User: What are the starting sequences, and how does the minibinder sit on its target, a FlgD Ig-like domain-containing protein from unclassified Acidobacteriota?

Target: MSRIARGGVGRAGAACLLAALVTCGCGPSEVLRVSTLQLGRSLNPDNSVGTHTTRFKPDDTVYLSILSDEPGYGTIAVQWRLNGQVVSEATRDVSYTRDAATEFHLQNSGGFPAGTYRVDVRINGQPAGSREFRVES

Starting design: MSLKIDEMKLERRAGERGEIELFVLLRDSKGEEHEIYQPARNLSREEMIEKAVEIIRDFLREEFGVDMSAEEILRRLRVEQ

The two are predicted to dock like this:
């Protein structure tokens, strides 16, 4: 029982984040500001959440999308918790020259334990929001 | 018997860092809550309501197979501060 869940950077990964360098010759001057956090079962092509829910089945992938509506940079750290215990975590360095959606996900090939989960987001070590969700059969 | 929606609510919320969010809550007949968050920066009250109606229509169609009119959603939607 070494792992309950696997967190990860979204499928568009670090390579997609670095593609922002193509759009501007100067980088952002401000730390990233989160406009909202979304949870769901799918992502749209722009990495925002497609199917919104806070209720998941054990075999779902849980998607988190972190929306920002202004340019910004920073290190995004995500901790996924079950009953107060961190069960997965991931980080991603970003530098956006426009509005963006940064995706993370939690998946477990053996099925998530039922319970109340929380995902906590930090940017450069500072709290930037959280969302609660449930996994049920 | 299909699931039904008992409540539809729209709130404009300030987040932990001062961000302005549009929060849409739908509560179904089993008591489960469906929470949808969207950015609301630079949206007027009227624009937030219009966006919420569209979000709710899309949600009902996709998740419940229901095509509820914008007029009915507006009638049922509780708009809060």
């Amino acid at each position: 029982m070494s792992r309950i869940a696997r967190g990860g950077v979204g499928r568009a990964g670090a390579a997609c984040l670095l593609a922002a360098l193509v759009t501007c010759g100067c980088g952002p001057s401000e730390v990233l500001r989160v406009s909202t956090l979304q949870l769901g079962r799918s992502l749209n092509p722009d990495n925002s959440v497609g199917t919104h829910t806070t209720r998941f089945k054990p075999d779902d992938t849980v998607y988190l999308s972190i929306l920002s509506d202004e340019p910004g940079y920073g290190t995004i750290a995500v901790q996924w918790r079950l009953n107060g215990q961190v069960v997965s975590e991931a980080t991603r360095d970003v530098s956006y020259t426009r509005d963006a959606a940064t995706e993370f996900h939690l998946q477990n090939s053996g099925g998530f334990p039922a319970g109340t989960y929380r995902v906590d987001v930090r940017i450069n070590g500072q709290p930037a929001g959280s969302r609660e969700f449930r996994v049920e059969s | 018997m299909s699931l039904k929606i008992d409540e539809m609510k729209l709130e404009r919320r300030a987040g932990e860092r001062g961000e302005i969010e549009l929060f849409v809550l739908l509560r179904d007949s089993k008591g489960e809550e469906h929470e949808i968050y969207q950015p609301a920066r630079n949206l007027s009250r009227e624009e937030m309501i219009e966006k919420a109606v569209e979000i709710i229509r899309d949600f009902l169609r996709e998740e419940f197979g229901v095509d509820m009119s914008a007029e009915e959603i507006l009638r049922r939607l509780r708009v809060e501060q």

Advisor: All structures and binding outcomes here are computed, not measured. The binder's second and third strands lie against the target. Glu21 hydrogen-bonds to target Thr36 and forms a salt bridge with target Arg131. Tyr37 packs on that arginine and makes a backbone hydrogen bond to target Gln38, while Pro39 rests on target Ser35, Thr36 and Leu67. This design is the first reference.

User: What happens with Gly18 to Tyr, Glu19 to Gln and Arg27 to Glu, all in the binder's second strand?

Advisor: The calculation strongly disfavors them and finds no reliable pose. In the reference, Gly18 grazes target Arg33, Glu19 packs on target Ser35, and Arg27 has no steady partner. A bulky ring replacing glycine might crowd the interface, but the swaps cannot be separated.

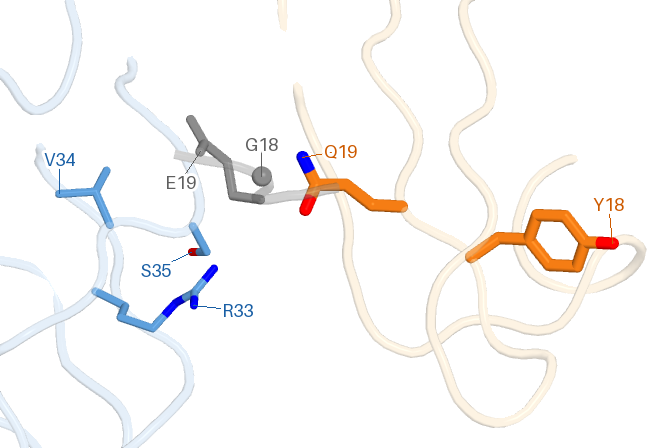
Glu19 to Gln and Gly18 to Tyr on the earlier pose near target Arg33 and Ser35, with old side chains gray, new ones orange and target residues blue. Dashes in these pictures mark polar contacts in a single prediction; the description keeps to bonds found in a majority of the models.

User: And Glu21 to Arg, Tyr37 to Phe and Pro39 to Val?

Advisor: A large predicted loss, with no dependable placement. All three positions touch the target, and an arginine replacing Glu21 would plausibly repel target Arg131.

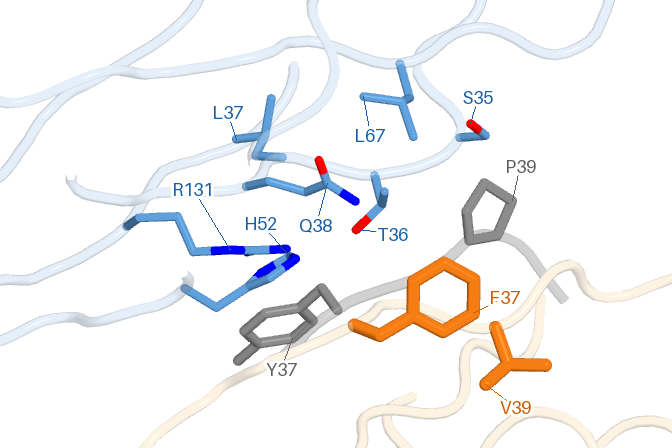
Tyr37 to Phe and Pro39 to Val on the earlier pose, near target Thr36, Leu67 and Arg131.

User: What about Glu19 to Asn, Glu21 to Ser and Ile36 to Trp?

Advisor: This variant is expected to be a much weaker binder, and its pose is uncertain. Serine cannot replace Glu21's salt bridge, and tryptophan may be too large where Ile36 packs on target His52.

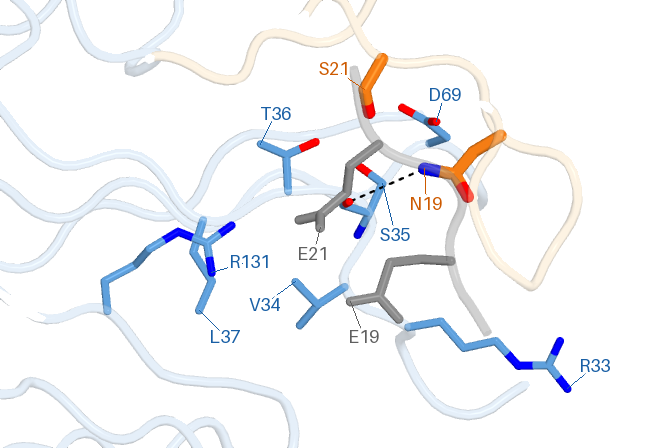
Glu21 to Ser and Glu19 to Asn near target Ser35, Thr36 and Arg131.

User: In the third strand, Glu33 to Tyr, Tyr37 to Ile and Gln38 to Phe?

Advisor: They are predicted to be very damaging, leaving no clear pose. Glu33 and Gln38 only brush the target in the reference. Losing Tyr37's ring against target Arg131 is one possible cause.

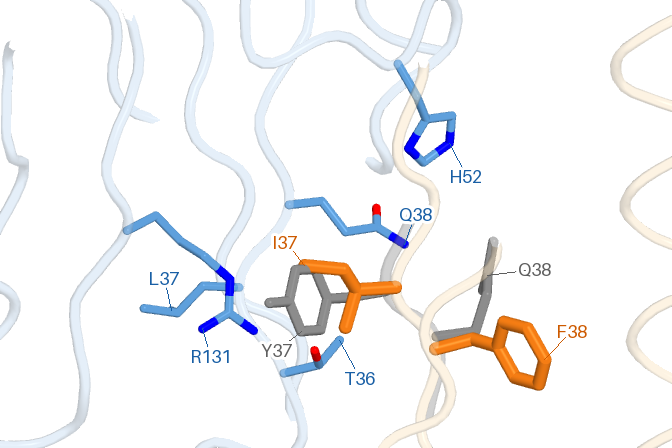
Tyr37 to Ile and Gln38 to Phe near target Gln38, His52 and Arg131.

User: How about Gly15 to Asp, Tyr37 to Trp and Leu74 to Ala?

Advisor: These are predicted to strengthen binding, and they become the reference. Trp37 keeps tyrosine's contacts, and its broader ring may suit the flat charged end of target Arg131. Position 15 in the first strand and 74 in the second helix still lack steady contacts. Elsewhere, Glu19 gains a salt bridge with target Arg33. No single swap can take the credit.

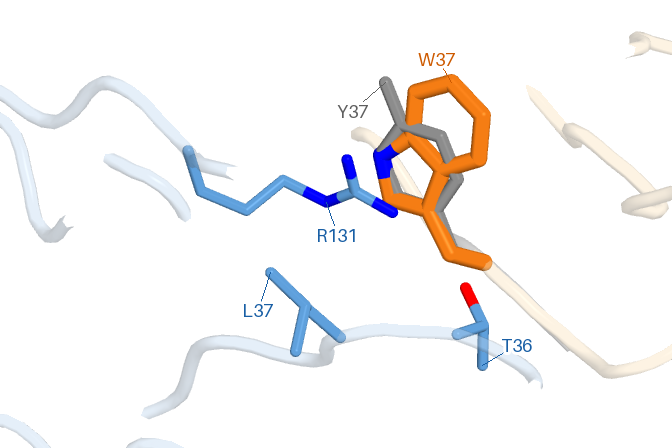
Tyr37 to Trp near target Thr36, Leu37 and Arg131.

User: What does Lys30 to Arg do in its binder loop?

Advisor: It is favored by the calculation and carried forward. Neither side chain steadily touches the target, so the effect seems indirect. Glu32 replaces Glu63 as the salt-bridge partner of target Arg41 and hydrogen-bonds to target Thr53, while His34 bonds to the backbone of target His52.

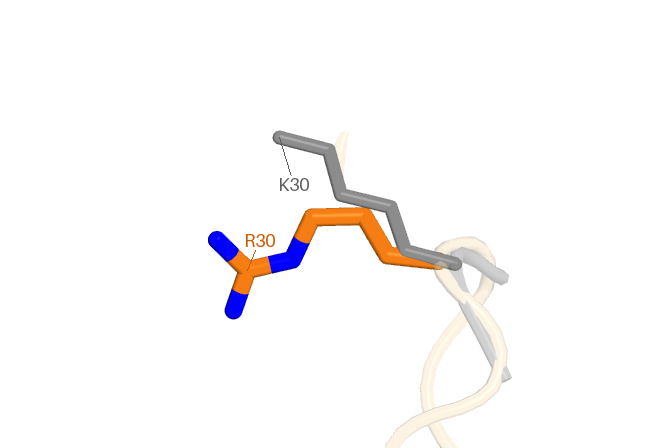
Lys30 to Arg, with the old binder laid onto the new pose and no target residue close enough to draw.

User: Glu19 to Gln, Glu35 to Asn and Trp37 to Ile?

Advisor: Binding is predicted to weaken sharply, with no settled pose. The swaps remove the charge paired with target Arg33, shorten a side chain resting on target Thr54, and take the ring off target Thr36 and Arg131. Any of these could matter.

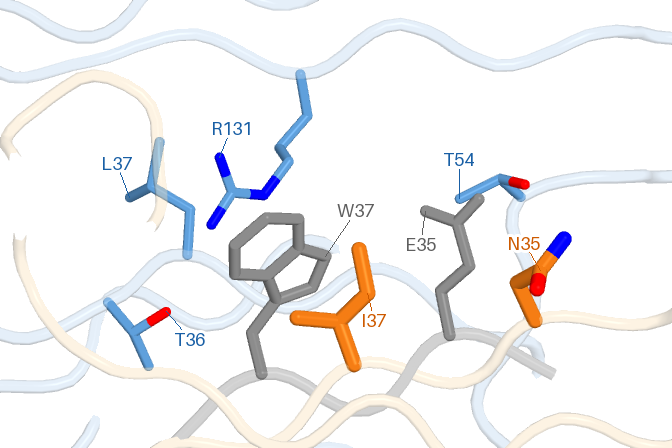
Trp37 to Ile and Glu35 to Asn near target Thr36, Thr54 and Arg131.

User: What about Leu25 to Ala, in the second strand?

Advisor: The predicted loss is large, although neither residue has a steady target contact. Glu32 loses its bond to target Thr53, and Phe59 stops packing on target His52. Leucine may support the binder's own fold.

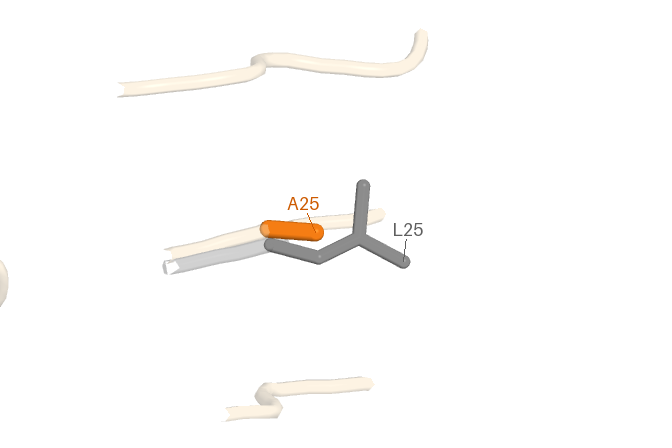
Leu25 to Ala, with no target residue close enough to draw.

User: And Glu32 to Asn, Trp37 to Ile and Arg41 to Gln?

Advisor: The set is heavily disfavored, and no pose is convincing. Glutamine would relieve the like-charge approach of binder Arg41 to target Arg33, but Trp37's ring and the charge pairing Glu32 with target Arg41 go too.

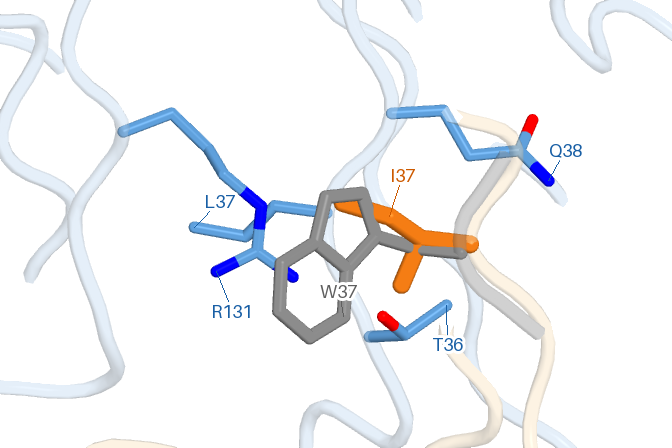
Trp37 to Ile on the earlier pose, near target Thr36 and Arg131.

User: Asp15 to Asn on its own?

Advisor: It is predicted to be very damaging. Aspartate has no steady partner, and asparagine merely skims target Ser35. Glu32's bond to target Thr53 and Trp37's packing on target Thr36 disappear, for reasons the local contacts do not reveal.

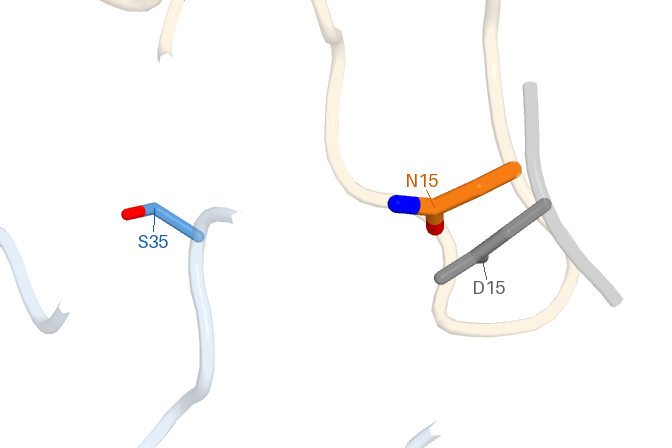
Asp15 to Asn beside target Ser35.

User: What about Asp15 to Asn with Arg17 to Gly and Phe23 to Tyr?

Advisor: The combination is expected to be a stronger binder and becomes the reference. The pose shifts, and Asn15 hydrogen-bonds to the backbone of target Val34 and Ser35. In the loop, Arg17's contacts with target Val34 and Ala128 give way to a backbone bond from Gly17 to target Arg33. Position 23 still has no steady contact. Glu32 leaves target Arg41 and Thr53 for a salt bridge with target Arg55.

Asn15 alone is a predicted loss, so context matters. Perhaps the small, flexible glycine lets it reach the target backbone.

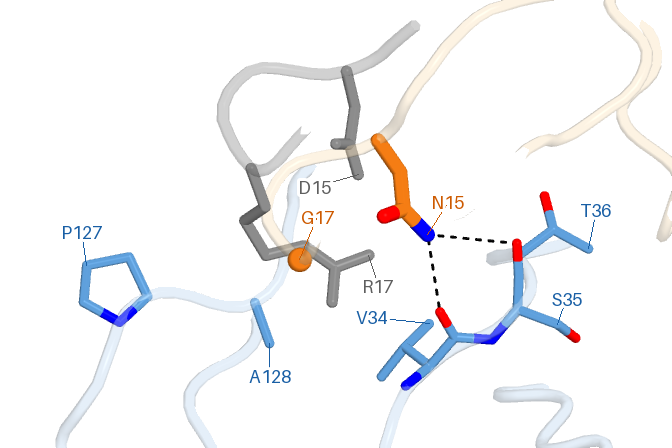
Arg17 to Gly and Asp15 to Asn near target Val34, Ser35 and Ala128.

User: Glu21 to Asp, Glu32 to Ile and Glu62 to Asn?

Advisor: A large predicted loss, with a shifted pose. Asp21 holds target Thr36 but misses target Arg131, and Ile32 gives up target Arg55. Asn62, in the first helix, packs on target Thr51, but Glu19 loses its salt bridge with target Arg33.

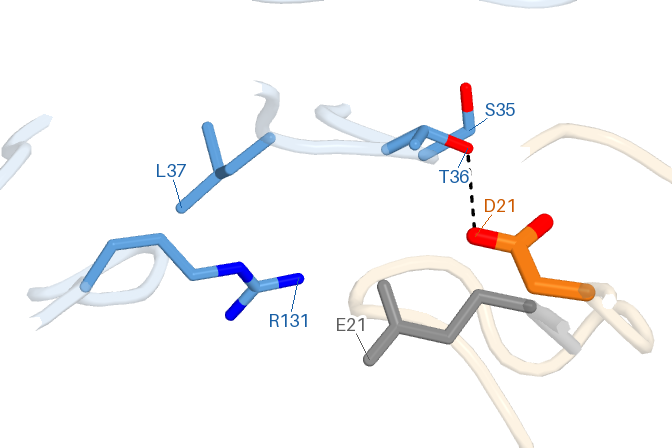
Glu21 to Asp near target Thr36 and Arg131.

User: How do Asn15 to Ser, Trp37 to Phe and Gln38 to Arg fare?

Advisor: They are predicted to weaken binding greatly, and placement becomes unreliable. Smaller side chains may compromise Asn15's hydrogen bonds and Trp37's packing on target Thr54 and Arg131. Arginine also replaces a glutamine that now hydrogen-bonds to target His52.

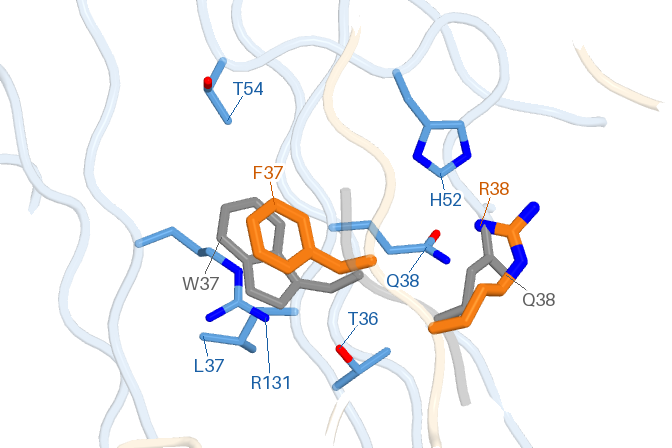
Trp37 to Phe and Gln38 to Arg near target His52, Thr54 and Arg131.

User: Glu21 to Lys alone?

Advisor: The calculation strongly disfavors it, yielding no trustworthy pose. A positive charge replaces the acid that holds target Thr36 and Arg131, probably turning attraction into repulsion.

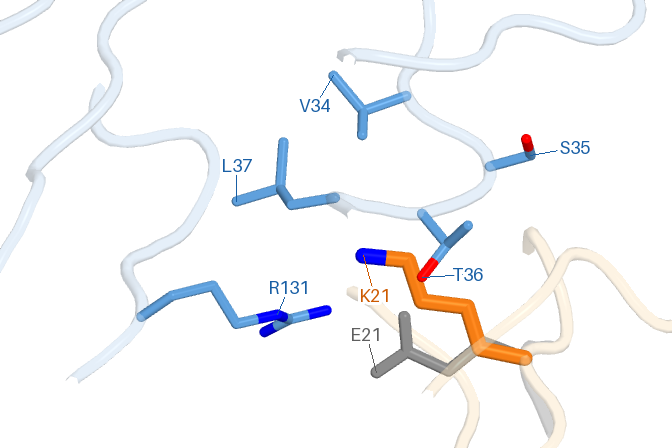
Glu21 to Lys on the earlier pose, near target Thr36 and Arg131.

User: Asn15 to Asp, Trp37 to Gly and Glu63 to Asp?

Advisor: Expect a far weaker binder, without a defined pose. Aspartate cannot donate hydrogen bonds as Asn15's amide can, and glycine removes Trp37's packing surface. Shortening Glu63 may also break its salt bridge with target Arg41, present again in this reference.

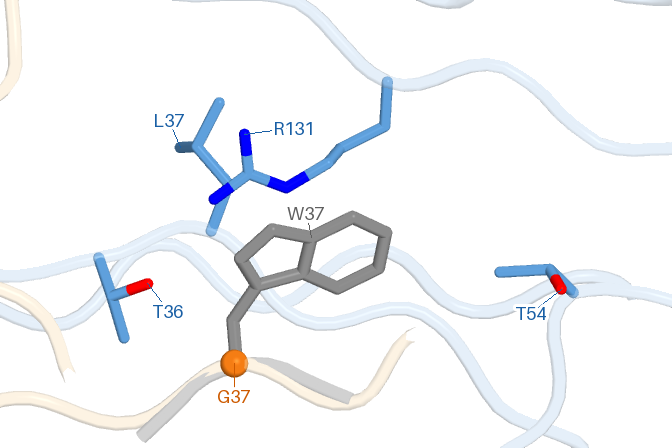
Trp37 to Gly on the earlier pose, near target Thr54 and Arg131.

User: And Gly17 to Phe, Glu19 to His and Glu21 to Asp?

Advisor: These are predicted to be severely damaging, with no credible pose. Phenylalanine may crowd the loop at target Arg33, while the other swaps threaten the salt bridges to target Arg33 and Arg131.

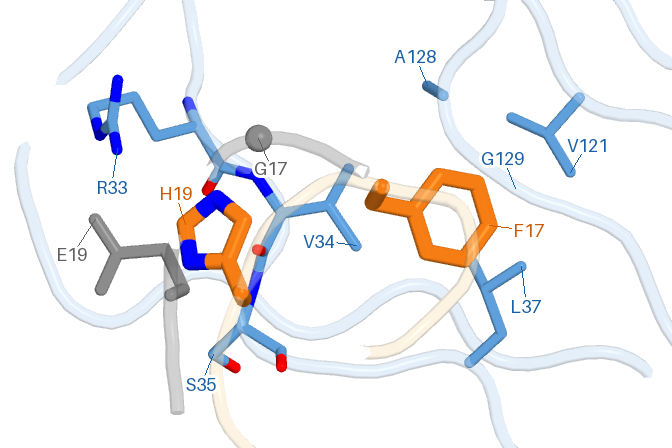
Gly17 to Phe and Glu19 to His on the earlier pose, near target Arg33, Ser35 and Ala128.

User: What does Glu32 to Thr do?

Advisor: It is predicted to be tolerated, with essentially no change, so the reference stays. Threonine still packs on target Arg55 without the salt bridge, suggesting that this charge pair is dispensable.

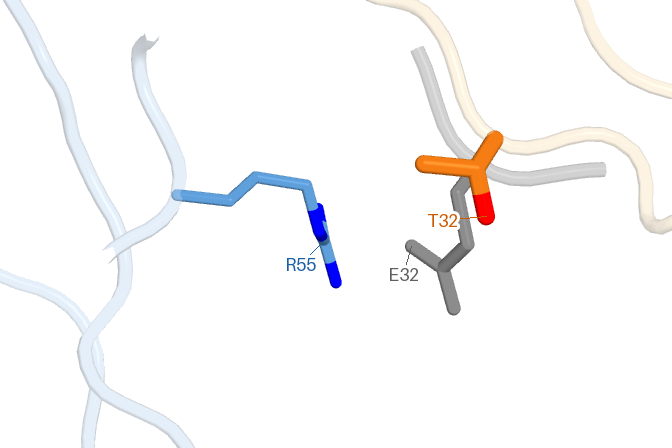
Glu32 to Thr beside target Arg55.

User: And Glu21 to Asp by itself?

Advisor: That brings a large predicted loss. Aspartate keeps the hydrogen bond and packing with target Thr36 but, one carbon shorter, loses target Arg131. Asn15's bond to target Val34 and Trp37's packing on target Thr54 also go, while Glu16 gains contacts with target Val34 and Ser35. Reach appears to matter as well as charge.

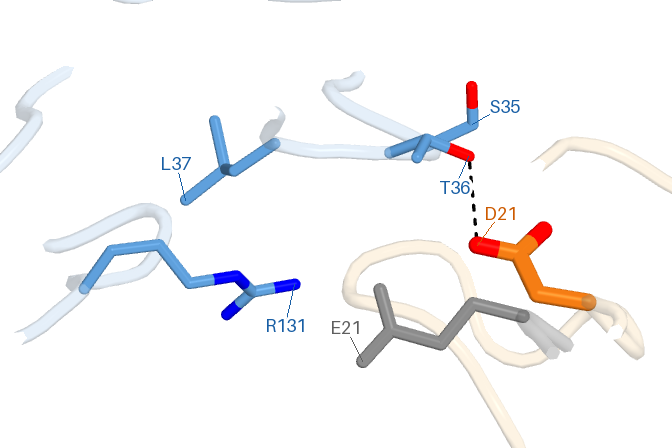
Glu21 to Asp near target Ser35, Thr36 and Arg131.

User: Asn15 to Ser, Glu19 to Gln and Phe59 to Trp?

Advisor: Together they are strongly disfavored. In the first helix, Trp59 packs on target His52 and bonds to its backbone, where phenylalanine hardly touches. However, Ser15 keeps the bond to target Ser35 without that to Val34, and Gln19 trades the salt bridge with target Arg33 for packing on Ser35. Those losses may outweigh the new contacts.

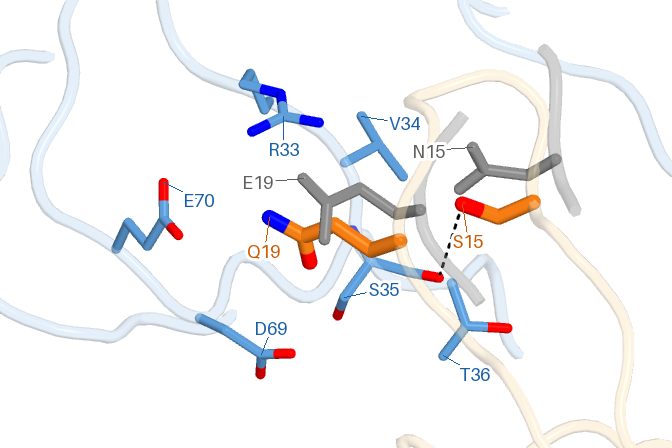
Glu19 to Gln and Asn15 to Ser near target Arg33, Val34 and Ser35.

User: Which design is best overall?

Advisor: The reference carrying Asn15, Gly17, Tyr23, Arg30, Trp37 and Ala74. It is expected to be a much stronger binder than the start, and its interface is confidently predicted.

Final design: MSLKIDEMKLERRANEGGEIELYVLLRDSRGEEHEIWQPARNLSREEMIEKAVEIIRDFLREEFGVDMSAEEIARRLRVEQ

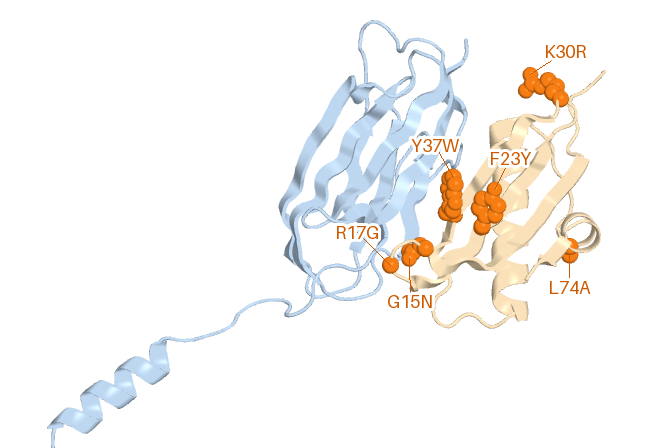
The whole final complex, with the target pale blue, the binder pale orange and side chains that differ from the start as orange spheres.

User: So what does this target want from a binder?

Advisor: The predictions most clearly favor glutamate at binder position 21, long enough to hold both target Thr36 and Arg131. They also favor a large aromatic at 37 against target Arg131, glutamate at 19 facing target Arg33, and Asn15 together with Gly17 along the target backbone, though this evidence comes mostly from combined swaps. Ile36, Gln38 and Pro39 complete the contact with target His52, Thr36 and Leu67, while binder Arg41 and Glu63 pair with target Glu70 and Arg41, respectively.

Position 32 accepts threonine, and Arg30 is favored without a steady target contact. The predictions argue against shortening Glu21 or reversing its charge, trimming Leu25, or introducing Asn15 without its accompanying swaps. Losing the ring at 37 or the acid at 19 is disfavored in every combination tried.